The target is an MmcQ/YjbR family DNA-binding protein from Bacilli. Its site is built mostly from loops and strands, with a cluster of aromatic side chains and a methionine among charged residues.

Target sequence: MVTREKVFAFVEENYNVTPDYPWKTYSNYAALRHNNNEKWFGLIMDITKDKLGLTGYEKIDVLNLKVRKEFIGPLRQKKGIYQAYHMDKSNWVSINLSEVNSMNQIKDLVAESYELTM

The starting design, a 75-residue minibinder: IELTDEEESVPFQIAEAISSGEIDKEDFIAALEGDESIVESFSSSGKRLFFAFADILKKNGYNYRDVLREYIDVN

Co-folded model of the target and the binder:
Amino acid sequence: MVTREKVFAFVEENYNVTPDYPWKTYSNYAALRHNNNEKWFGLIMDITKDKLGLTGYEKIDVLNLKVRKEFIGPLRQKKGIYQAYHMDKSNWVSINLSEVNSMNQIKDLVAESYELTM
Amino acid sequence: IELTDEEESVPFQIAEAISSGEIDKEDFIAALEGDESIVESFSSSGKRLFFAFADILKKNGYNYRDVLREYIDVN
């Protein structure tokens, strides 16, 4: 339901941000950066879902977002939100985009990550 | 270059920490090149990432440039 392309359209529309693909080996990993200081507020990865602790090896798109430390526990109770893969587990969560039905379900989390990384 | 999933998380976290300003890239590289006295000035998270990365390099026998160039601009 939510695709990486919908996430990219959202951040372009709201922040004038386009994805950056800085890794040769990980050619589909996209960093979402502030235009003025290059800080990351998001990272999209194409990984197998076992990397999130799920059963199976299907490829999924995962969005990492920075969150407030006190919200890590509550957020990981929500459907589609997991302990961060590849990023600091105390400040980031991983969202399995295939478990998100619309951008409305995650837009506030994207906005919070953008604000936290200014 | 071949790293486990757990090991790969370290250079990704270094790249994010440099992006956020938690780590100064030039200081981090200088410390890797042998000036470990600079490490004393790192934040606690910067020290953790430095020693974790140094352990990965030692364990696998890799040069830091060969690993980090996939994640940050080292040259």
């Amino acid at each position: 339901m939510v695709t990486r392309e919908k996430v990219f359209a959202f951040v372009e529309e709201n922040y004038n941000v386009t994805p950056d693909y800085p890794w040769k080996t990980y050619s589909n990993y996209a960093a979402l950066r502030h235009n003025n200081n290059e800080k990351w507020f998001g990272l999209i990865m194409d990984i197998t879902k076992d990397k999130l602790g799920l059963t199976g090896y299907e490829k999924i798109d995962v969005l990492n977002l920075k969150v407030r430390k006190e919200f890590i526990g509550p957020l990981r109770q929500k459907k589609g939100i997991y302990q961060a893969y590849h990023m600091d587990k105390s400040n980031w969560v991983s969202i399995n985009l295939s478990e998100v039905n619309s951008m409305n379900q995650i837009k506030d989390l994207v906005a919070e990550s953008y604000e936290l990384t200014m | 270059i071949e790293l486990t999933d757990e090991e790969e998380s370290v250079p990704f976290q270094i790249a994010e920490a440099i992006s956020s300003g938690e780590i100064d890239k030039e200081d981090f590289i200088a410390a890797l090149e042998g000036d470990e006295s600079i490490v004393e000035s790192f934040s606690s998270s910067g020290k953790r990432l430095f020693f974790a990365f140094a352990d990965i390099l030692k364990k696998n026998g890799y040069n830091y440039r060969d690993v980090l160039r996939e994640y940050i601009d080292v040259n």

The structures and binding effects described here may be plausible, but all are computed rather than measured.

The binder meets the target mainly through helix 1. Its Phe12 sits among the target's Trp23, Tyr26, Tyr29 and His86, while its Gln13, Ala15, Glu16 and Ser19 cover the target's Trp40, Met87 and Trp92. From helix 5, Glu70 and Tyr71 reach the target loop that carries Trp23, Thr25 and Tyr26. This design is the first reference, the best so far against which a step is judged.

The first step changes glutamate 16 to aspartate and tyrosine 71 to phenylalanine. Glu16 lies against the target's Trp40, Met87 and Trp92; Tyr71 touches target Trp23 and Tyr26, hydrogen bonding to the latter. Predicted binding is essentially unchanged, and neither change is kept. The shorter Asp16 leaves Trp40 but hydrogen bonds to Trp92, and Phe71, lacking the hydroxyl, retains only Trp23. Binder Ser19 loses its bond to the Trp40 backbone, while Phe12 and Gln13 pick up contacts, so gains and losses may cancel.

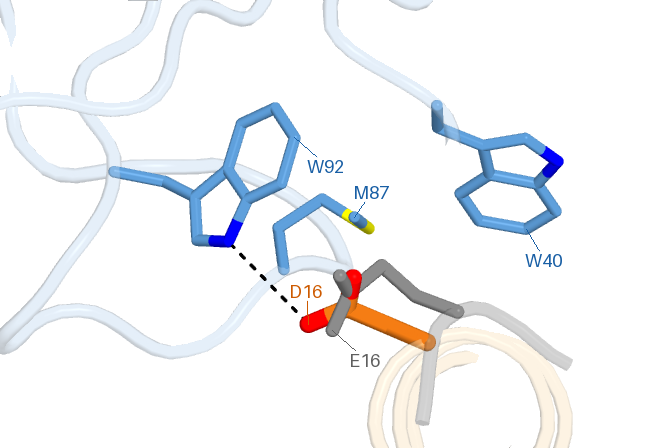
Glutamate 16 to aspartate, with the old side chain gray, the new one orange, and target Trp40, Met87 and Trp92 blue. Dashes in these pictures mark polar contacts in a single prediction; the text goes by what most predictions agree on, which may be fewer bonds.

Next, serine 20 goes to aspartate, at a helix 1 position that only grazes target Lys39. The design scores level with the reference and is set aside. Asp20 also just brushes the lysine, forming no salt bridge despite the opposite charges, and binder Ser19 again loses its bond to the target backbone.

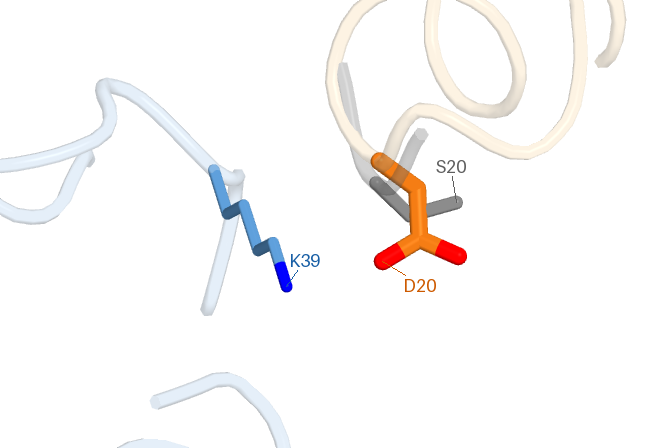
Serine 20 to aspartate, beside target Lys39.

The third step changes phenylalanine 12 to isoleucine and glutamine 13 to tyrosine. Phe12 occupies the target's aromatic cluster, and Gln13 rests on target Met87. The predicted loss is large. The binder can no longer be placed on the target with confidence, so there are no new contacts to read. A branched isoleucine probably substitutes poorly for a flat ring among other rings, though the bulky tyrosine could share the blame.

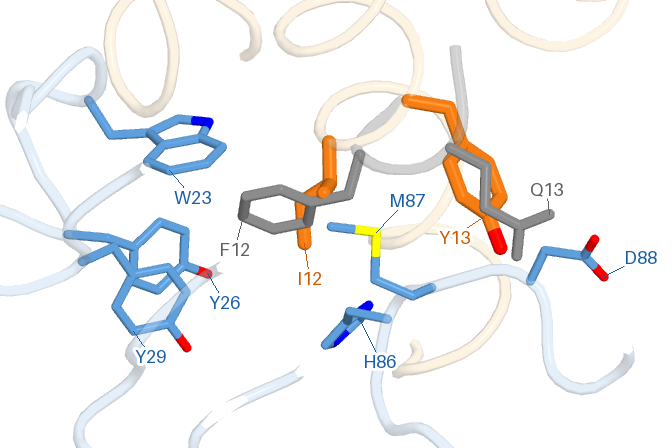
Phenylalanine 12 to isoleucine and glutamine 13 to tyrosine, with target Trp23, Tyr26, Tyr29, His86, Met87 and Asp88.

Step four changes aspartate 73 to asparagine, in the binder's C-terminal loop, where it has no lasting contact with the target. Predicted binding is improved, and this design becomes the reference. Asn73 stays off the target too. Binder Gln13 gains a hydrogen bond to the backbone of target His86, while binder Tyr71 lets go of target Tyr26. Removing a charge from an acidic binder may help, but the contacts offer no clear explanation.

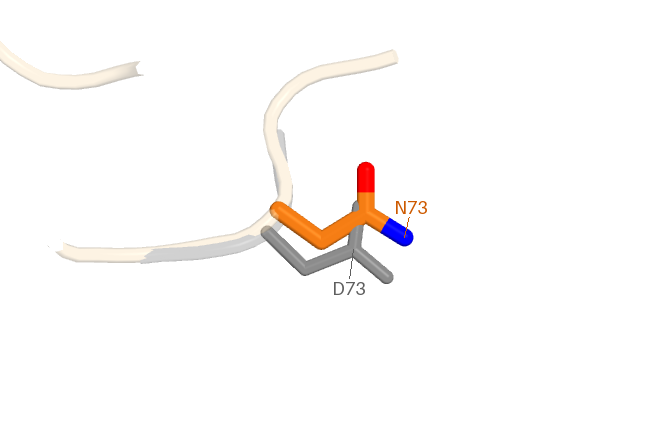
Aspartate 73 to asparagine, with no target residue near enough to draw.

With Asn73 in place, step five changes proline 11 to methionine in helix 1 and phenylalanine 50 to tyrosine in helix 4. Neither original residue engages the target. The pair scores above the reference, and both are carried forward. The new side chains also remain outside the interface. The backbone of binder Tyr71 now hydrogen bonds to target Trp23, while binder Glu70 loses bonds to target Trp23 and Lys24, and Gln13 its recent bond to His86. Proline cannot donate a backbone hydrogen bond, so replacing it might steady the helix beside Phe12, but the effects of the two changes cannot be separated.

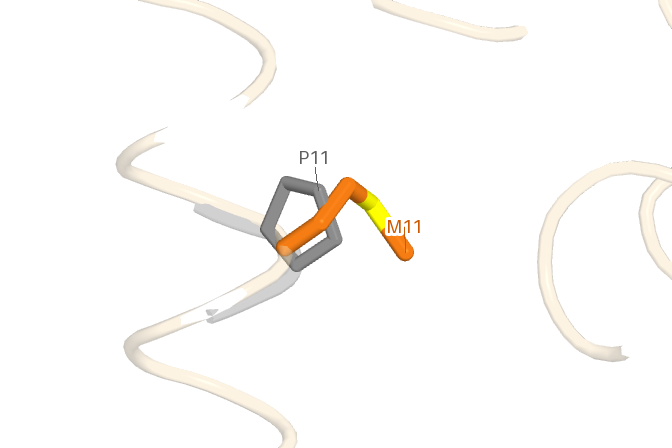
Proline 11 to methionine, with no target residue close enough to show.

Step six tries serine 20 to aspartate on this new reference, where the serine still skims target Lys39. Predicted binding is sharply reduced. Asp20 makes only glancing contact with target Lys39 and Lys66. A carboxylate near an interface may give up water without finding a firm partner, but that hardly explains why an earlier neutral change now costs so much.

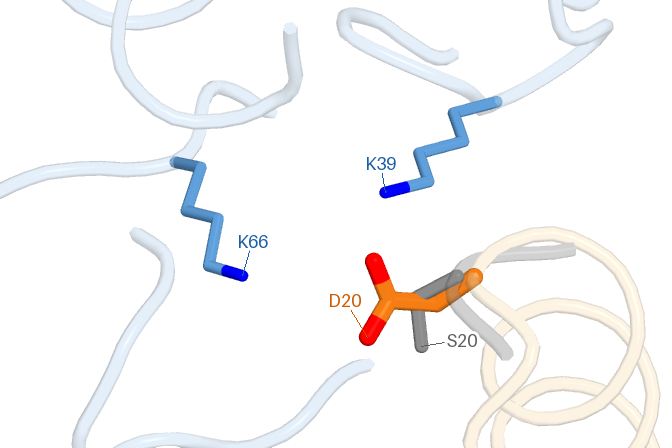
Serine 20 to aspartate, near target Lys39 and Lys66.

Glutamate 16 to asparagine follows, replacing the side chain that spans target Trp40, Met87 and Trp92. The result is a predicted loss. Asn16 keeps Trp40 and Met87 but falls short of Trp92, suggesting that reach has some value on this broad surface, although the charge is removed as well.

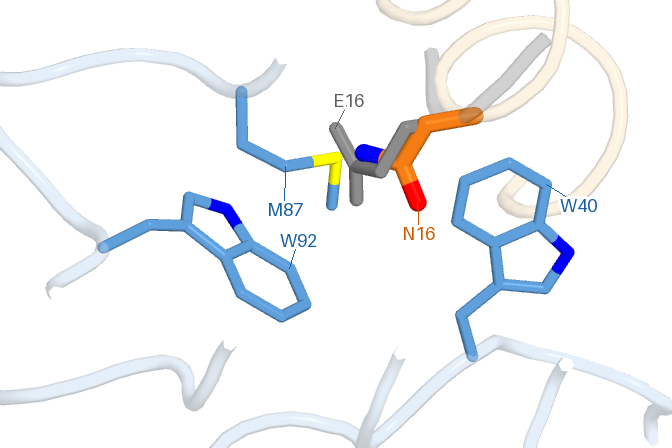
Glutamate 16 to asparagine, against target Trp40, Met87 and Trp92.

Step eight changes phenylalanine 12 to proline, at the position surrounded by target Trp23, Tyr26, Tyr29 and His86. The design scores far below the reference, and no reliable binding arrangement emerges. Proline removes the ring and probably distorts helix 1. Taken with the isoleucine variant, this points to Phe12 as an anchor.

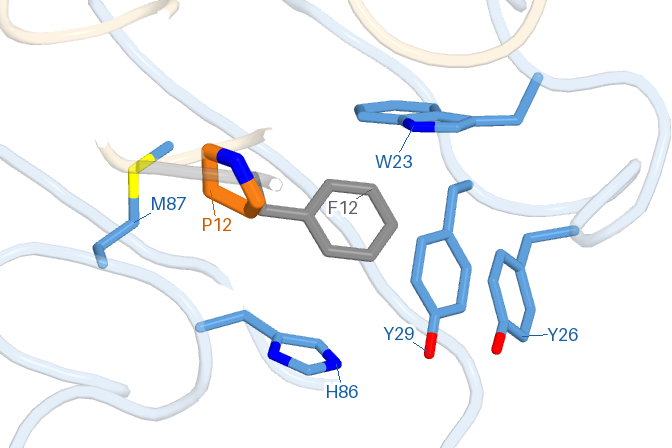
Phenylalanine 12 to proline, with target Trp23, Tyr26, Tyr29, His86 and Met87.

Step nine changes leucine 32 to alanine in helix 2, which at this position makes no steady contact with the target. There is a predicted gain, so Ala32 joins Met11, Tyr50 and Asn73 in the reference. The alanine does not engage the target either, but binder Tyr71 recovers its contact and hydrogen bond with target Tyr26. A smaller side chain may let the helices settle differently, an indirect effect at most.

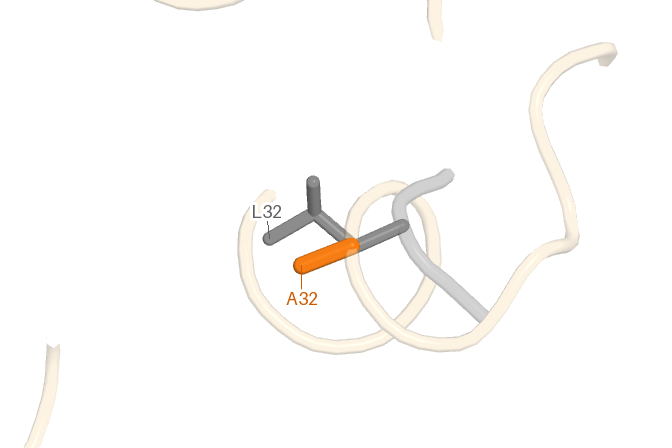
Leucine 32 to alanine, with no target residue within drawing range.

The tenth step changes serine 44 to lysine, a helix 4 position outside the interface. Predicted binding stays about the same, and the serine is retained. Even with its length and charge, the lysine finds no stable partner on the target.

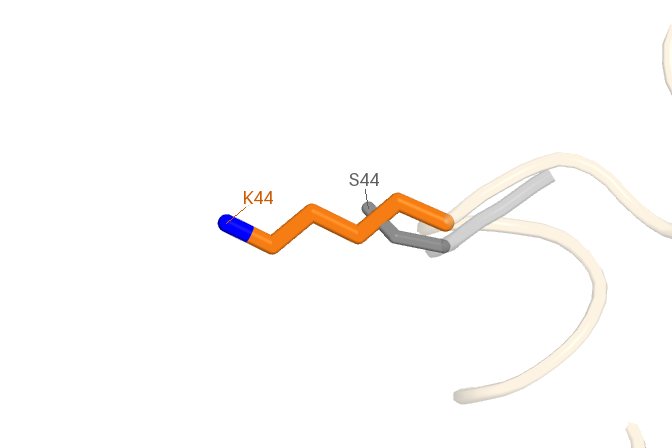
Serine 44 to lysine, with no target residue nearby to draw.

Step eleven combines glutamate 16 to asparagine with serine 20 to aspartate. Glu16 covers target Trp40, Met87 and Trp92, and Ser20 lightly meets target Lys39. The pair scores roughly level with the reference and is not kept. Asn16 gives up Trp92, and Asp20 skirts target Lys39 and Lys66. The same contacts accompany losses in steps six and seven, so they do not explain the tolerance here.

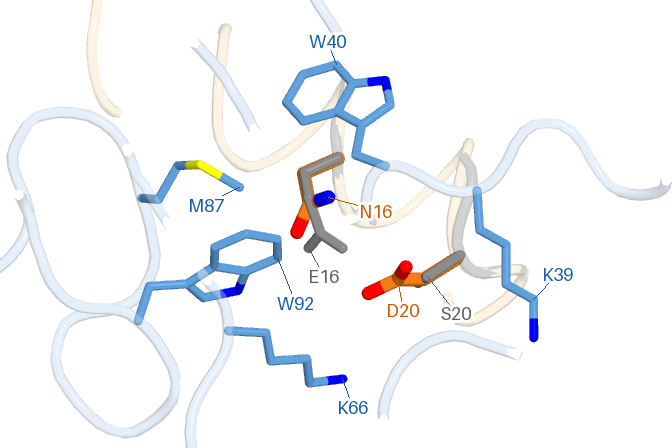
Glutamate 16 to asparagine and serine 20 to aspartate, with target Lys39, Trp40, Lys66, Met87 and Trp92.

Next come alanine 17 to histidine in helix 1 and alanine 30 to lysine in helix 2, neither alanine having a persistent target contact. There is no appreciable predicted gain or loss, and the reference stands. Both larger side chains stay clear of the target, which is probably why they are tolerated.

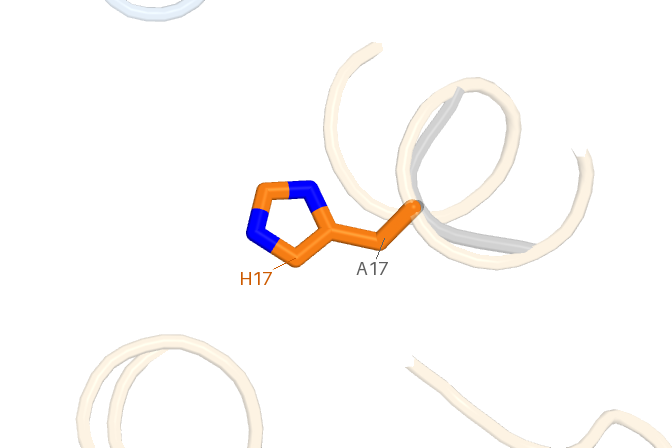
Alanine 17 to histidine, with no target residue close enough to appear.

Step thirteen pairs glutamate 16 to asparagine with isoleucine 72 to valine. Glu16 contacts target Trp40, Met87 and Trp92, whereas Ile72 sits in the C-terminal loop, off the interface. This design scores below the reference. Asn16 again loses Trp92, and Val72 makes no regular target contact. From this step alone, either change could be responsible.

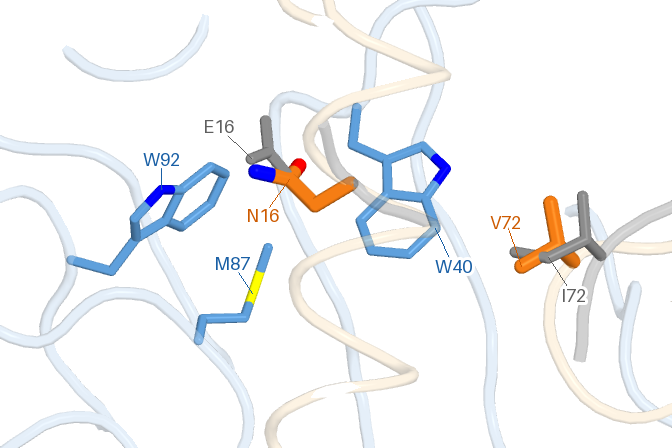
Glutamate 16 to asparagine and isoleucine 72 to valine, with target Trp40, Met87 and Trp92.

Step fourteen changes only glutamate 16 to asparagine, starting from those same contacts. Predicted binding is about unchanged, and Glu16 stays. Trp92 drops out of reach, and binder Ser19 moves its hydrogen bond from the backbone of target Trp40 to its side chain. The comparison implicates Val72 in the preceding loss, though tentatively, since Asn16 alone is unfavorable on the earlier reference.

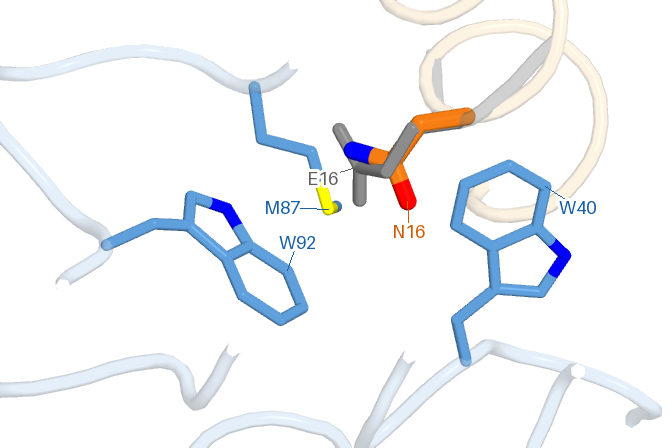
Glutamate 16 to asparagine, beside target Trp40, Met87 and Trp92.

Serine 20 to aspartate is then made alone on the same reference, with the serine at the fringe of target Lys39. Predicted binding is reduced. Asp20 hovers at the edge of Lys39 and Lys66, and binder Tyr71 loses its hydrogen bond to target Tyr26. In no background does this aspartate form a salt bridge, which may be why it never helps, though its variable cost remains unexplained.

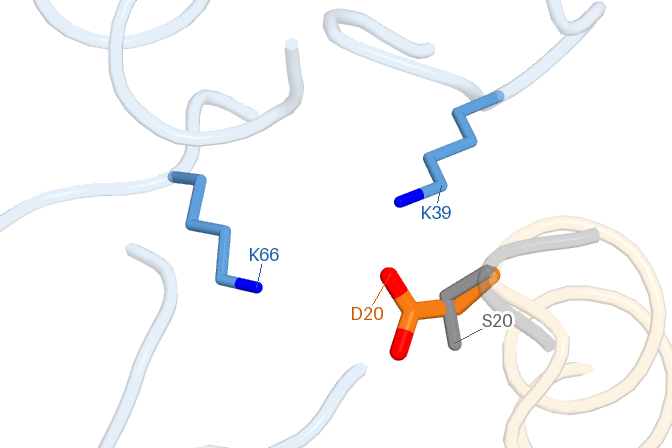
Serine 20 to aspartate, with target Lys39 and Lys66.

Step sixteen changes glutamate 16 to tryptophan and serine 19 to aspartate. Glu16 lies across target Trp40, Met87 and Trp92, while Ser19 touches Trp40 and hydrogen bonds to its backbone. The design scores about even with the reference, which is retained. Trp16 keeps the old contacts and extends to target Lys39 and Thr117. Asp19 forms a salt bridge with target Arg33 and touches Glu38 and Trp40, and binder Ser20 settles against Lys39. However, the backbone hydrogen bond is gone and binder Ala15 leaves Trp40, losses that plausibly offset the wider footprint.

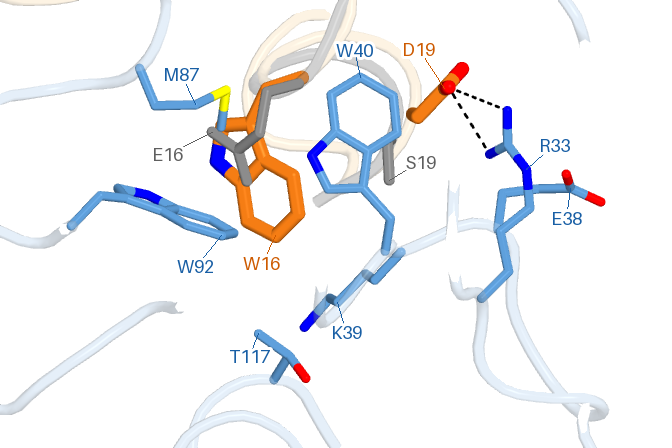
Glutamate 16 to tryptophan and serine 19 to aspartate, with target Arg33, Glu38, Lys39, Trp40, Met87, Trp92 and Thr117.

The best design is the one from step nine, carrying proline 11 to methionine, leucine 32 to alanine, phenylalanine 50 to tyrosine and aspartate 73 to asparagine. Its predicted binding is greatly improved over the start, and its interface is modelled with confidence.

Final sequence: IELTDEEESVMFQIAEAISSGEIDKEDFIAAAEGDESIVESFSSSGKRLYFAFADILKKNGYNYRDVLREYINVN

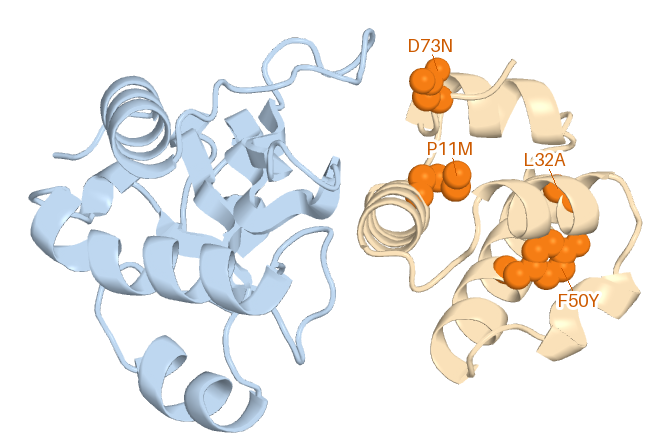
The whole final complex, with the target pale blue, the binder pale orange, and side chains that differ from the start as orange spheres.

For this target, the predictions favor an intact helix that places a phenylalanine at binder position 12 among the target's Trp23, Tyr26, Tyr29 and His86. Further along, a small Ala15 and a hydrogen-bonding Ser19 meet target Trp40, and Gln13 and Glu16 cover target Met87. Position 16 is fairly tolerant, but no variant tried there beats the glutamate, which also reaches Trp40 and Trp92. Polar contacts complete the modelled interface: binder Asp5 pairs with target Lys51, binder Glu8 and Tyr71 hydrogen bond to Tyr26, Ser9 to His86, and Glu70 to Thr25, although none of these is tested alone.

The predictions argue against replacing the ring at position 12 and against aspartate at 20, and less firmly against asparagine at 16 or valine at 72. Every predicted gain comes from positions with no steady target contact, so the favored approach is to preserve the binding face and refine the scaffold that holds it.